Biochemist: The target is a DUF503 domain-containing protein from Phycisphaerae: MLIGILQFDIHIHDSRSLKDKRRVILALKDRLHREHQAAVAEIAHQDTLNLARLGLAIVGSDGKHVGQTLDRLVEKIRTTVAGEAELGEVTRKVAHIESMRNVSESKDDADTATLADEMAARARELLGD

The starting minibinder is: SRIEDLIERTEDLIEEAEEGGKEGAEEGAEGAEEAEEEFEELKEEGENPIYLIIAEALIMLLKNLIRRLLQ

Folding the sequences together gives this model.
């Protein structure tokens, strides 16, 4: 089982209040939930009116499919916010969920490390203990 | 941590539902309700947002799987 993660920034044009920002974020979140079954949350910059850092997660069984879905989501985000905001920096990660659970001490001993296993180890470090 | 435990438990529930047919789906349904309650508590407590979206994605998958199995 694989987790696809996007971390992305949106630069919101002419936001005059946190209410304006929240409206843009909620509209985006609602569309991504309905259309792509993606979990979305604001990660950082909660107090900044015209910048939001968002996180997105999807689950799948096939790494190619998960990767392709993330690519489609990036384009969907860009088109969905067009006119009100602009998509900024995007970071992508794909990880095996089992690797996230079992990776704490075995990363040095891995006989066949996959890209997903390495990303899971790094995601755990970034996310804390 | 509680959020890491929730992620692990939800993954186990998904695996059990995939392997266990109707019995797995019935346990999965109870587990999904408990996981959703725990998730809402952790969200209000201000847990790490990366872990929160991972947990939410897993709970969504579990609920969709259970619906398909129980029709």
């Amino acid at each position: 089982m694989l987790i696809g993660i996007l971390q992305f920034d949106i630069h919101i044009h002419d936001s005059r209040s946190l209410k304006d920002k929240r409206r843009v974020i909620l509209a985006l979140k609602d569309r991504l939930h309905r259309e792509h079954q993606a979990a979305v949350a604001e990660i950082a910059h909660q107090d900044t009116l015209n910048l939001a850092r968002l996180g997105l997660a999807i689950v799948g069984s096939d790494g190619k499919h998960v990767g392709q879905t993330l690519d489609r989501l990036v384009e969907k985000i860009r088109t969905t916010v067009a006119g009100e905001a602009e998509l900024g920096e995007v970071t992508r990660k794909v990880a095996h969920i089992e690797s996230m659970r079992n990776v704490s001490e075995s990363k040095d001993d891995a006989d066949t490390a996959t890209l997903a296993d390495e990303m899971a180890a790094r995601a755990r470090e970034l996310l804390g203990d | 941590s509680r959020i890491e435990d929730l992620i692990e438990r939800t993954e186990d529930l998904i695996e059990e539902a995939e392997e266990g047919g109707k019995e797995g789906a019935e346990e999965g349904a109870e587990g999904a309700e408990e996981a959703e309650e725990e998730f809402e508590e952790l969200k209000e407590e201000g847990e790490n947002p990366i872990y929160l979206i991972i947990a939410e994605a897993l709970i969504m998958l579990l609920k969709n799987l259970i619906r398909r199995l129980l029709q």

All structures and binding outcomes here come from computation rather than measurement. What does the binder swap P49M do?

Structural biologist: Predicted binding is weaker. Flexible methionine replaces rigid proline in helix 3, but neither version has a reliable placement on the target, so contacts cannot say why. The start remains the template, the best design so far.

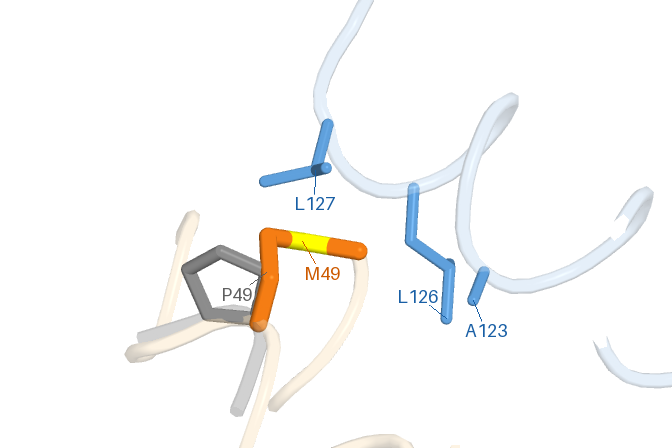
P49M, old binder overlaid on the new pose, with the old side chain gray, the new orange, and target A123, L126 and L127 blue. These views use one predicted model apiece and draw its polar contacts as dashes; the text goes by what most predictions agree on, which may be fewer bonds.

Biochemist: What about Y51Q with I53T?

Structural biologist: Computed binding goes down. Both helix 3 side chains become smaller and more polar. Losing hydrophobic surface may hurt, though the pose is uncertain.

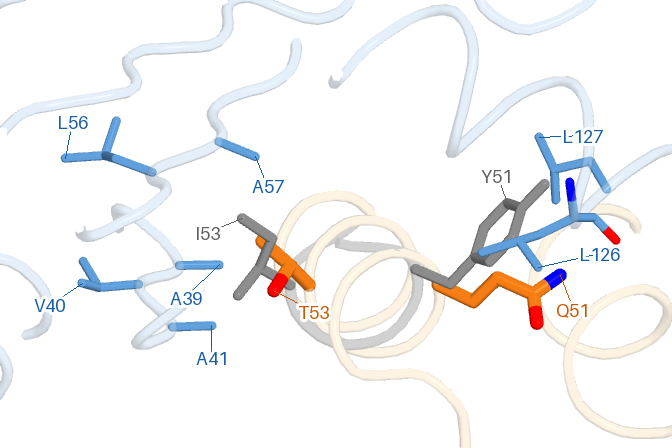
Y51Q and I53T with target A39, V40, A41, L56, A57, L126 and L127.

Biochemist: And I53V with N64H?

Structural biologist: The pair is computed to be unfavorable. It trims an isoleucine and trades an amide for an imidazole farther along helix 3, with no dependable contacts to interpret.

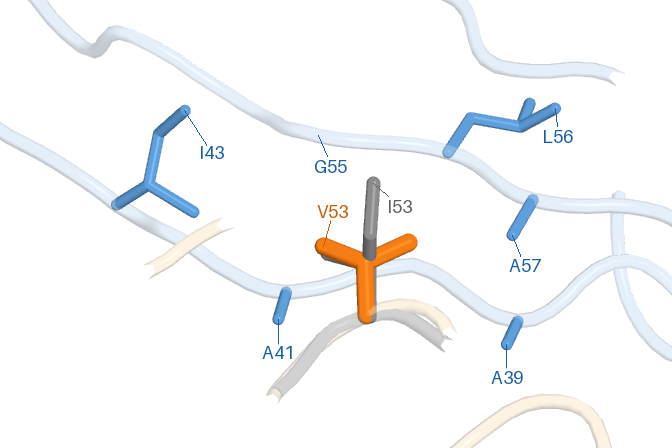
I53V, old binder overlaid on the new pose, with target A39, A41, I43 and A57.

Biochemist: How does A57I with M60F fare?

Structural biologist: Predicted affinity falls. This candidate adds hydrophobic bulk to helix 3, yet its placement stays unresolved.

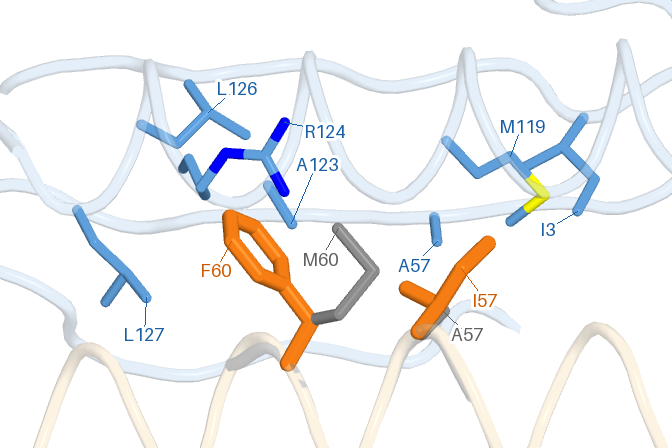
A57I and M60F, old binder overlaid on the new pose, with target I3, A57, M119 and A123.

Biochemist: And L61I alone?

Structural biologist: It weakens predicted binding. Branching next to the backbone generally suits helices less well, which might matter in helix 3, but there is no trustworthy interface to inspect.

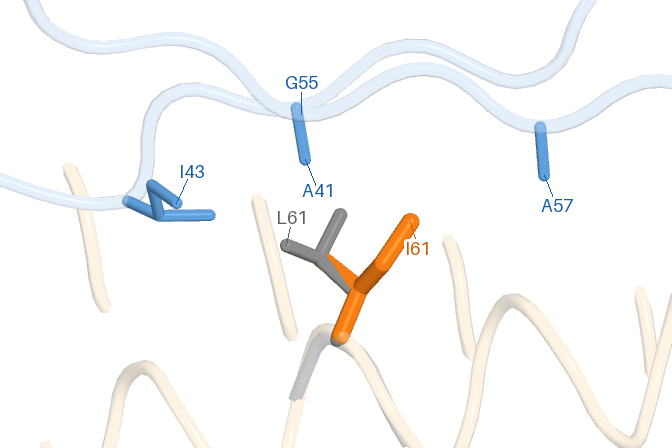
L61I, old binder overlaid on the new pose, with target A41, I43, G55 and A57.

Biochemist: What happens with E11W, in helix 1?

Structural biologist: Computed binding goes down. A large aromatic ring replaces a negative charge without settling where the binder sits.

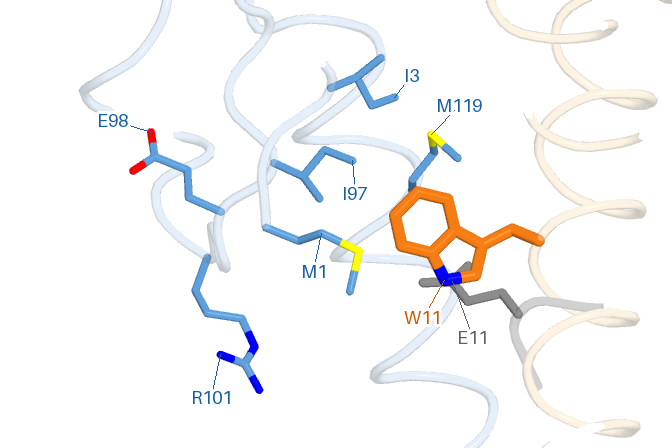
E11W with target M1, I3, I97, E98 and R101.

Biochemist: What about Y51W with E56F?

Structural biologist: Predicted binding is weaker. Helix 3 gains aromatic surface and loses a charge, but the docking is too uncertain to suggest a cause.

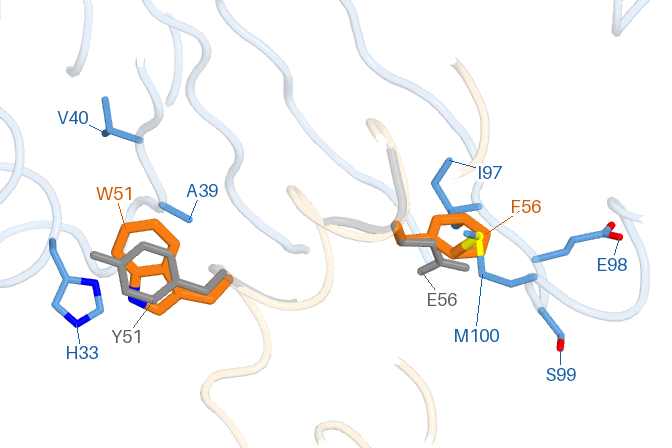
Y51W and E56F, old binder overlaid on the new pose, with target H33, A39, I97 and M100.

Biochemist: And P49D with A57V?

Structural biologist: That candidate is computed to be unfavorable. It puts an acid and a branched side chain into helix 3; either could be responsible, and the pose remains unclear.

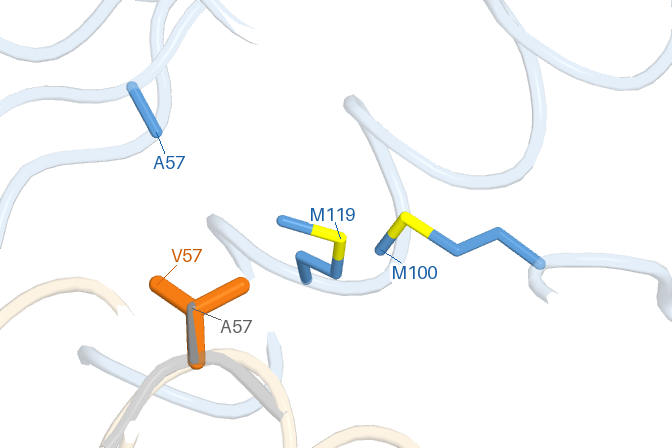
A57V, old binder overlaid on the new pose, with target A57, M100 and M119.

Biochemist: How about I53R with E56R?

Structural biologist: Predicted affinity falls. Long, positive side chains replace a hydrophobic residue and an acid in helix 3. Burying them could be costly, though no reliable pose supports that guess.

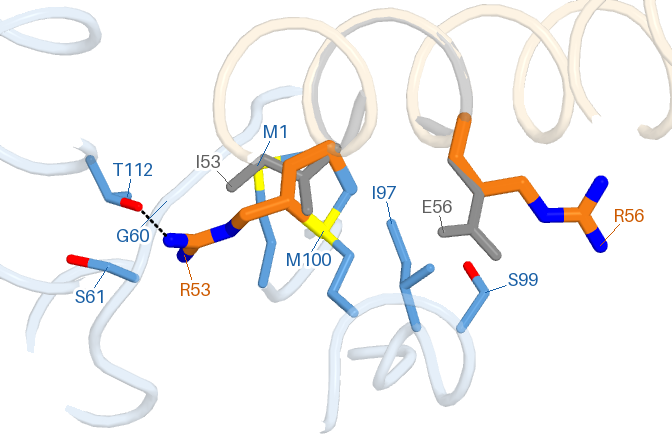
I53R and E56R, old binder overlaid on the new pose, with target M1, G60, S61, I97 and M100.

Biochemist: What does I54L do?

Structural biologist: Computed binding goes down. Only the branching of this helix 3 side chain changes, and contacts offer no explanation. The template is still the starting design.

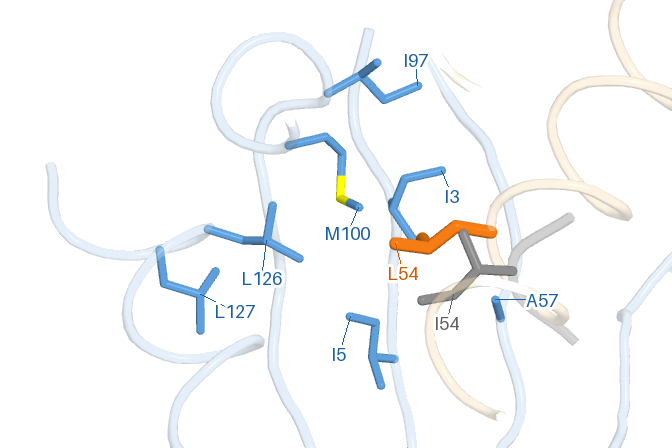
I54L with target I3, I5, A57, I97 and M100.

Biochemist: And E8F with L58I?

Structural biologist: Predicted binding is far stronger, and this candidate becomes the template. Where the start has no clear placement, the binder now adopts a defined pose. Its F8, in helix 1, rests against target I97, M100 and R101, while its I58, in helix 3, meets target M1 and I3.

A phenyl ring plausibly suits isoleucine, methionine and arginine's hydrocarbon stem better than a charged glutamate does. The swaps arrive together, however, so this comparison cannot divide the credit.

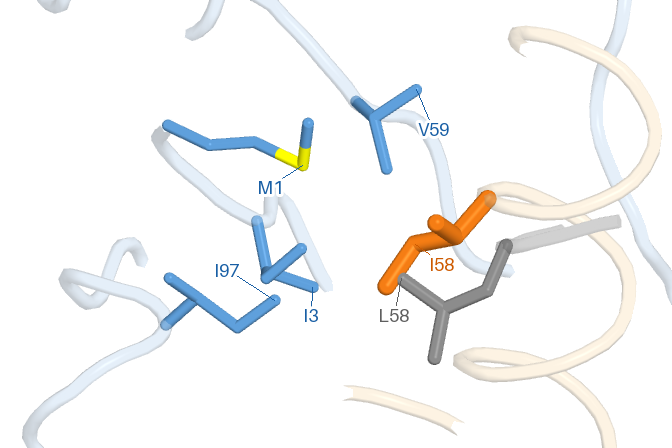
L58I with target M1, I3, V59 and I97.

Biochemist: What about E4M?

Structural biologist: Predicted affinity rises sharply, so M4 joins F8 and I58 in the template. The binder's E4, a helical turn from F8, only grazes target M100, whereas methionine packs against it. A flexible, nonpolar side chain probably extends the hydrophobic patch around F8. The gain comes even though binder I14 loses contact with target M1.

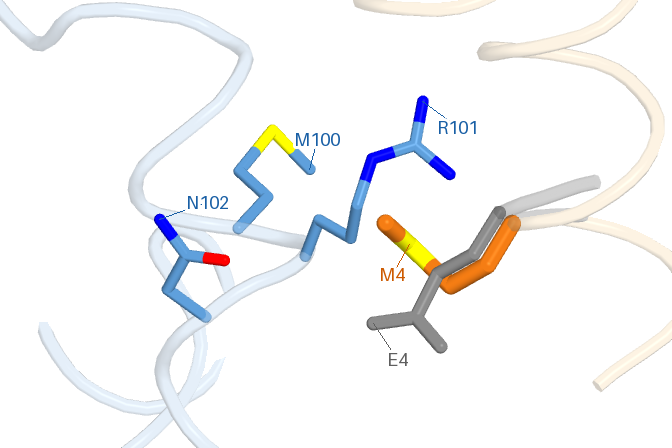
E4M with target M100, R101 and N102.

Biochemist: How does F8Y with I53S fare?

Structural biologist: Computed binding goes down steeply, and the template stays. In the template, F8 covers target I97, M100 and R101, while I53 lies across the target's strands at A39, V40, A41, G55, L56 and A57. After the swaps, the binder can no longer be placed reliably. Serine seems too small and polar for that nonpolar surface, but tyrosine's added hydroxyl may also cost something.

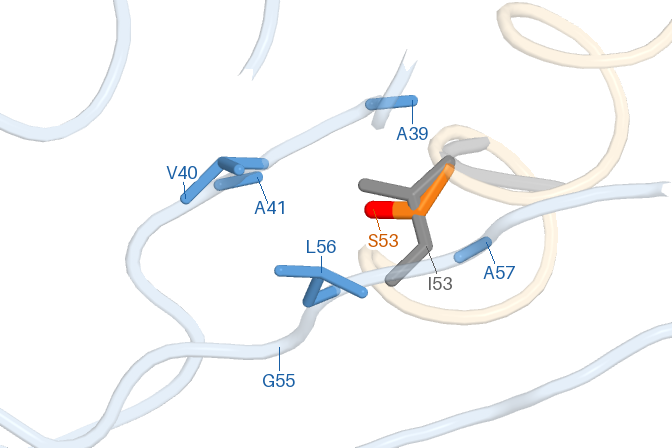
I53S, the variant overlaid on the earlier pose, with target A39, V40, A41, G55, L56 and A57.

Biochemist: And I58L with L61K?

Structural biologist: The pair is computed to be favorable, and both swaps enter the template. Restoring leucine at binder position 58 keeps the contact with target I3 and exchanges M1 for V59 and I97. Binder K61 leans on target V59 as leucine does, presumably through its hydrocarbon stem, leaving the charge free to face water. Elsewhere, binder I14 regains target M1, and binder M60 picks up target Q37.

Neither swap is isolated here. Still, I58 proves dispensable, which hints that F8 matters more in their earlier pairing.

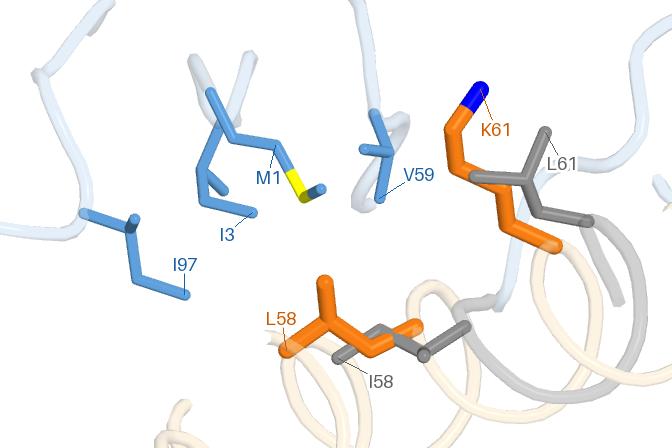
I58L and L61K with target M1, I3, V59 and I97.

Biochemist: What happens with F8Y and I53A?

Structural biologist: Predicted binding is much weaker, so neither is kept. Binder Y8 retains target I97 and R101 and hydrogen-bonds to the R101 backbone, but loses M100. Of the broad strand patch under I53, the binder's A53 reaches only target A39. The pose shifts, separating binder P49 from target I43, binder I54 from target I5, and binder L58 from target I3.

The hydrogen bond apparently cannot repay the lost packing. Both F8Y candidates also shrink position 53, so tyrosine's own effect remains unknown.

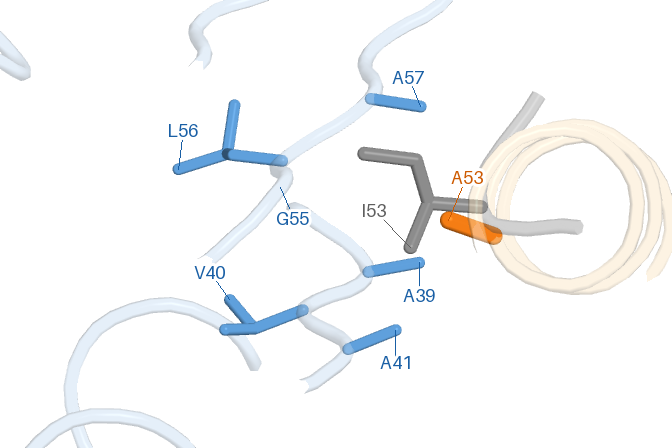
I53A with target A39, V40, A41, G55, L56 and A57.

Biochemist: And E47W with M60S?

Structural biologist: Predicted affinity falls a long way, leaving the template unchanged. Binder E47, in a loop, has no consistent partner, while tryptophan there reaches target K107. In helix 3, M60 nestles against target H33, Q37, A38 and A39, but serine merely brushes H33 and Q37.

The binder also moves: its S1 touches and hydrogen-bonds to target E105, its I54 gains target M100, and its L58 loses target I3. Losing methionine's packing may outweigh the additions, although tryptophan could itself encourage a poorer pose.

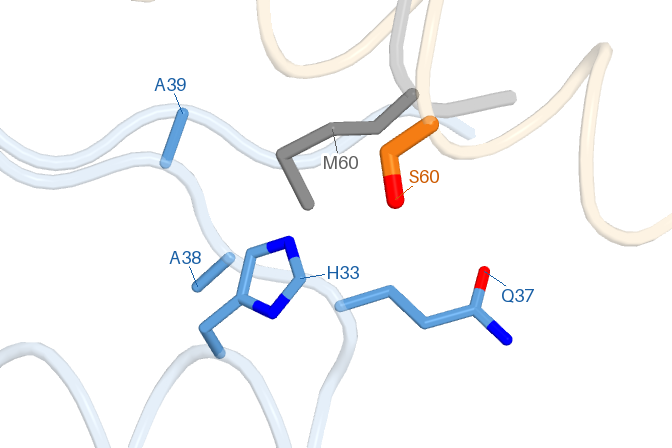
M60S with target H33, Q37, A38 and A39.

Biochemist: Which design comes out best overall?

Structural biologist: The one carrying E4M, E8F and L61K, with position 58 back at leucine. Its predicted binding is far stronger than the start's, and its interface is modelled with confidence. Its sequence is: SRIMDLIFRTEDLIEEAEEGGKEGAEEGAEGAEEAEEEFEELKEEGENPIYLIIAEALIMKLKNLIRRLLQ

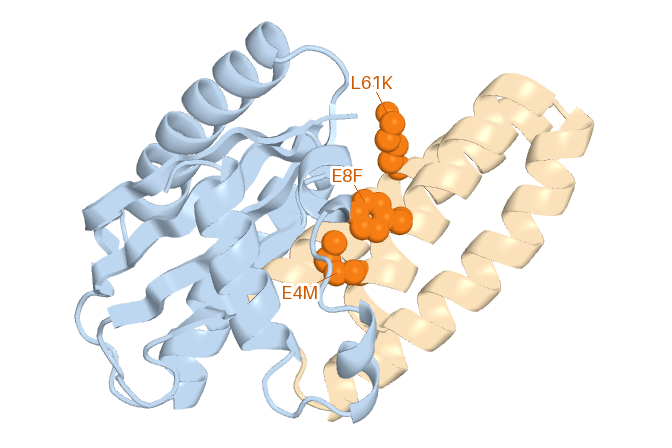
The whole final complex, target pale blue and binder pale orange, with side chains that differ from the start as orange spheres.

Biochemist: So what does this target want from a binder?

Structural biologist: The predictions favor nonpolar packing from helices 1 and 3. On helix 1, they favor methionine at 4 and phenylalanine at 8 over glutamates, covering the target's helical patch of I97, M100 and R101. Only the gain from M4 is isolated by a single swap.

On helix 3, they favor isoleucine at 53, spanning the target's strands around A39 and A57, and a long nonpolar methionine at 60, reaching target H33 and Q37 to A39. Around these, binder P49 and I50 cover target I43, binder I54 meets target I3 and I5, and the binder's small A57 faces the target's A57. Binder L58 and K61 share target V59, and binder N64 hydrogen-bonds to target Q37.

The predictions argue against small or charged side chains at 53, serine at 60 and extra bulk at 57, though all that evidence comes from paired swaps. Added hydrophobicity is not enough by itself, as E11W suggests, and even I54L and L61I weaken predicted binding in the starting design. Like charges remain close between binder E11 and target E98, and between binder K43 and target K29, but no candidate shows that relieving them helps. Above all, the predictions favor preserving broad, well-fitted packing over trading it for scattered new contacts.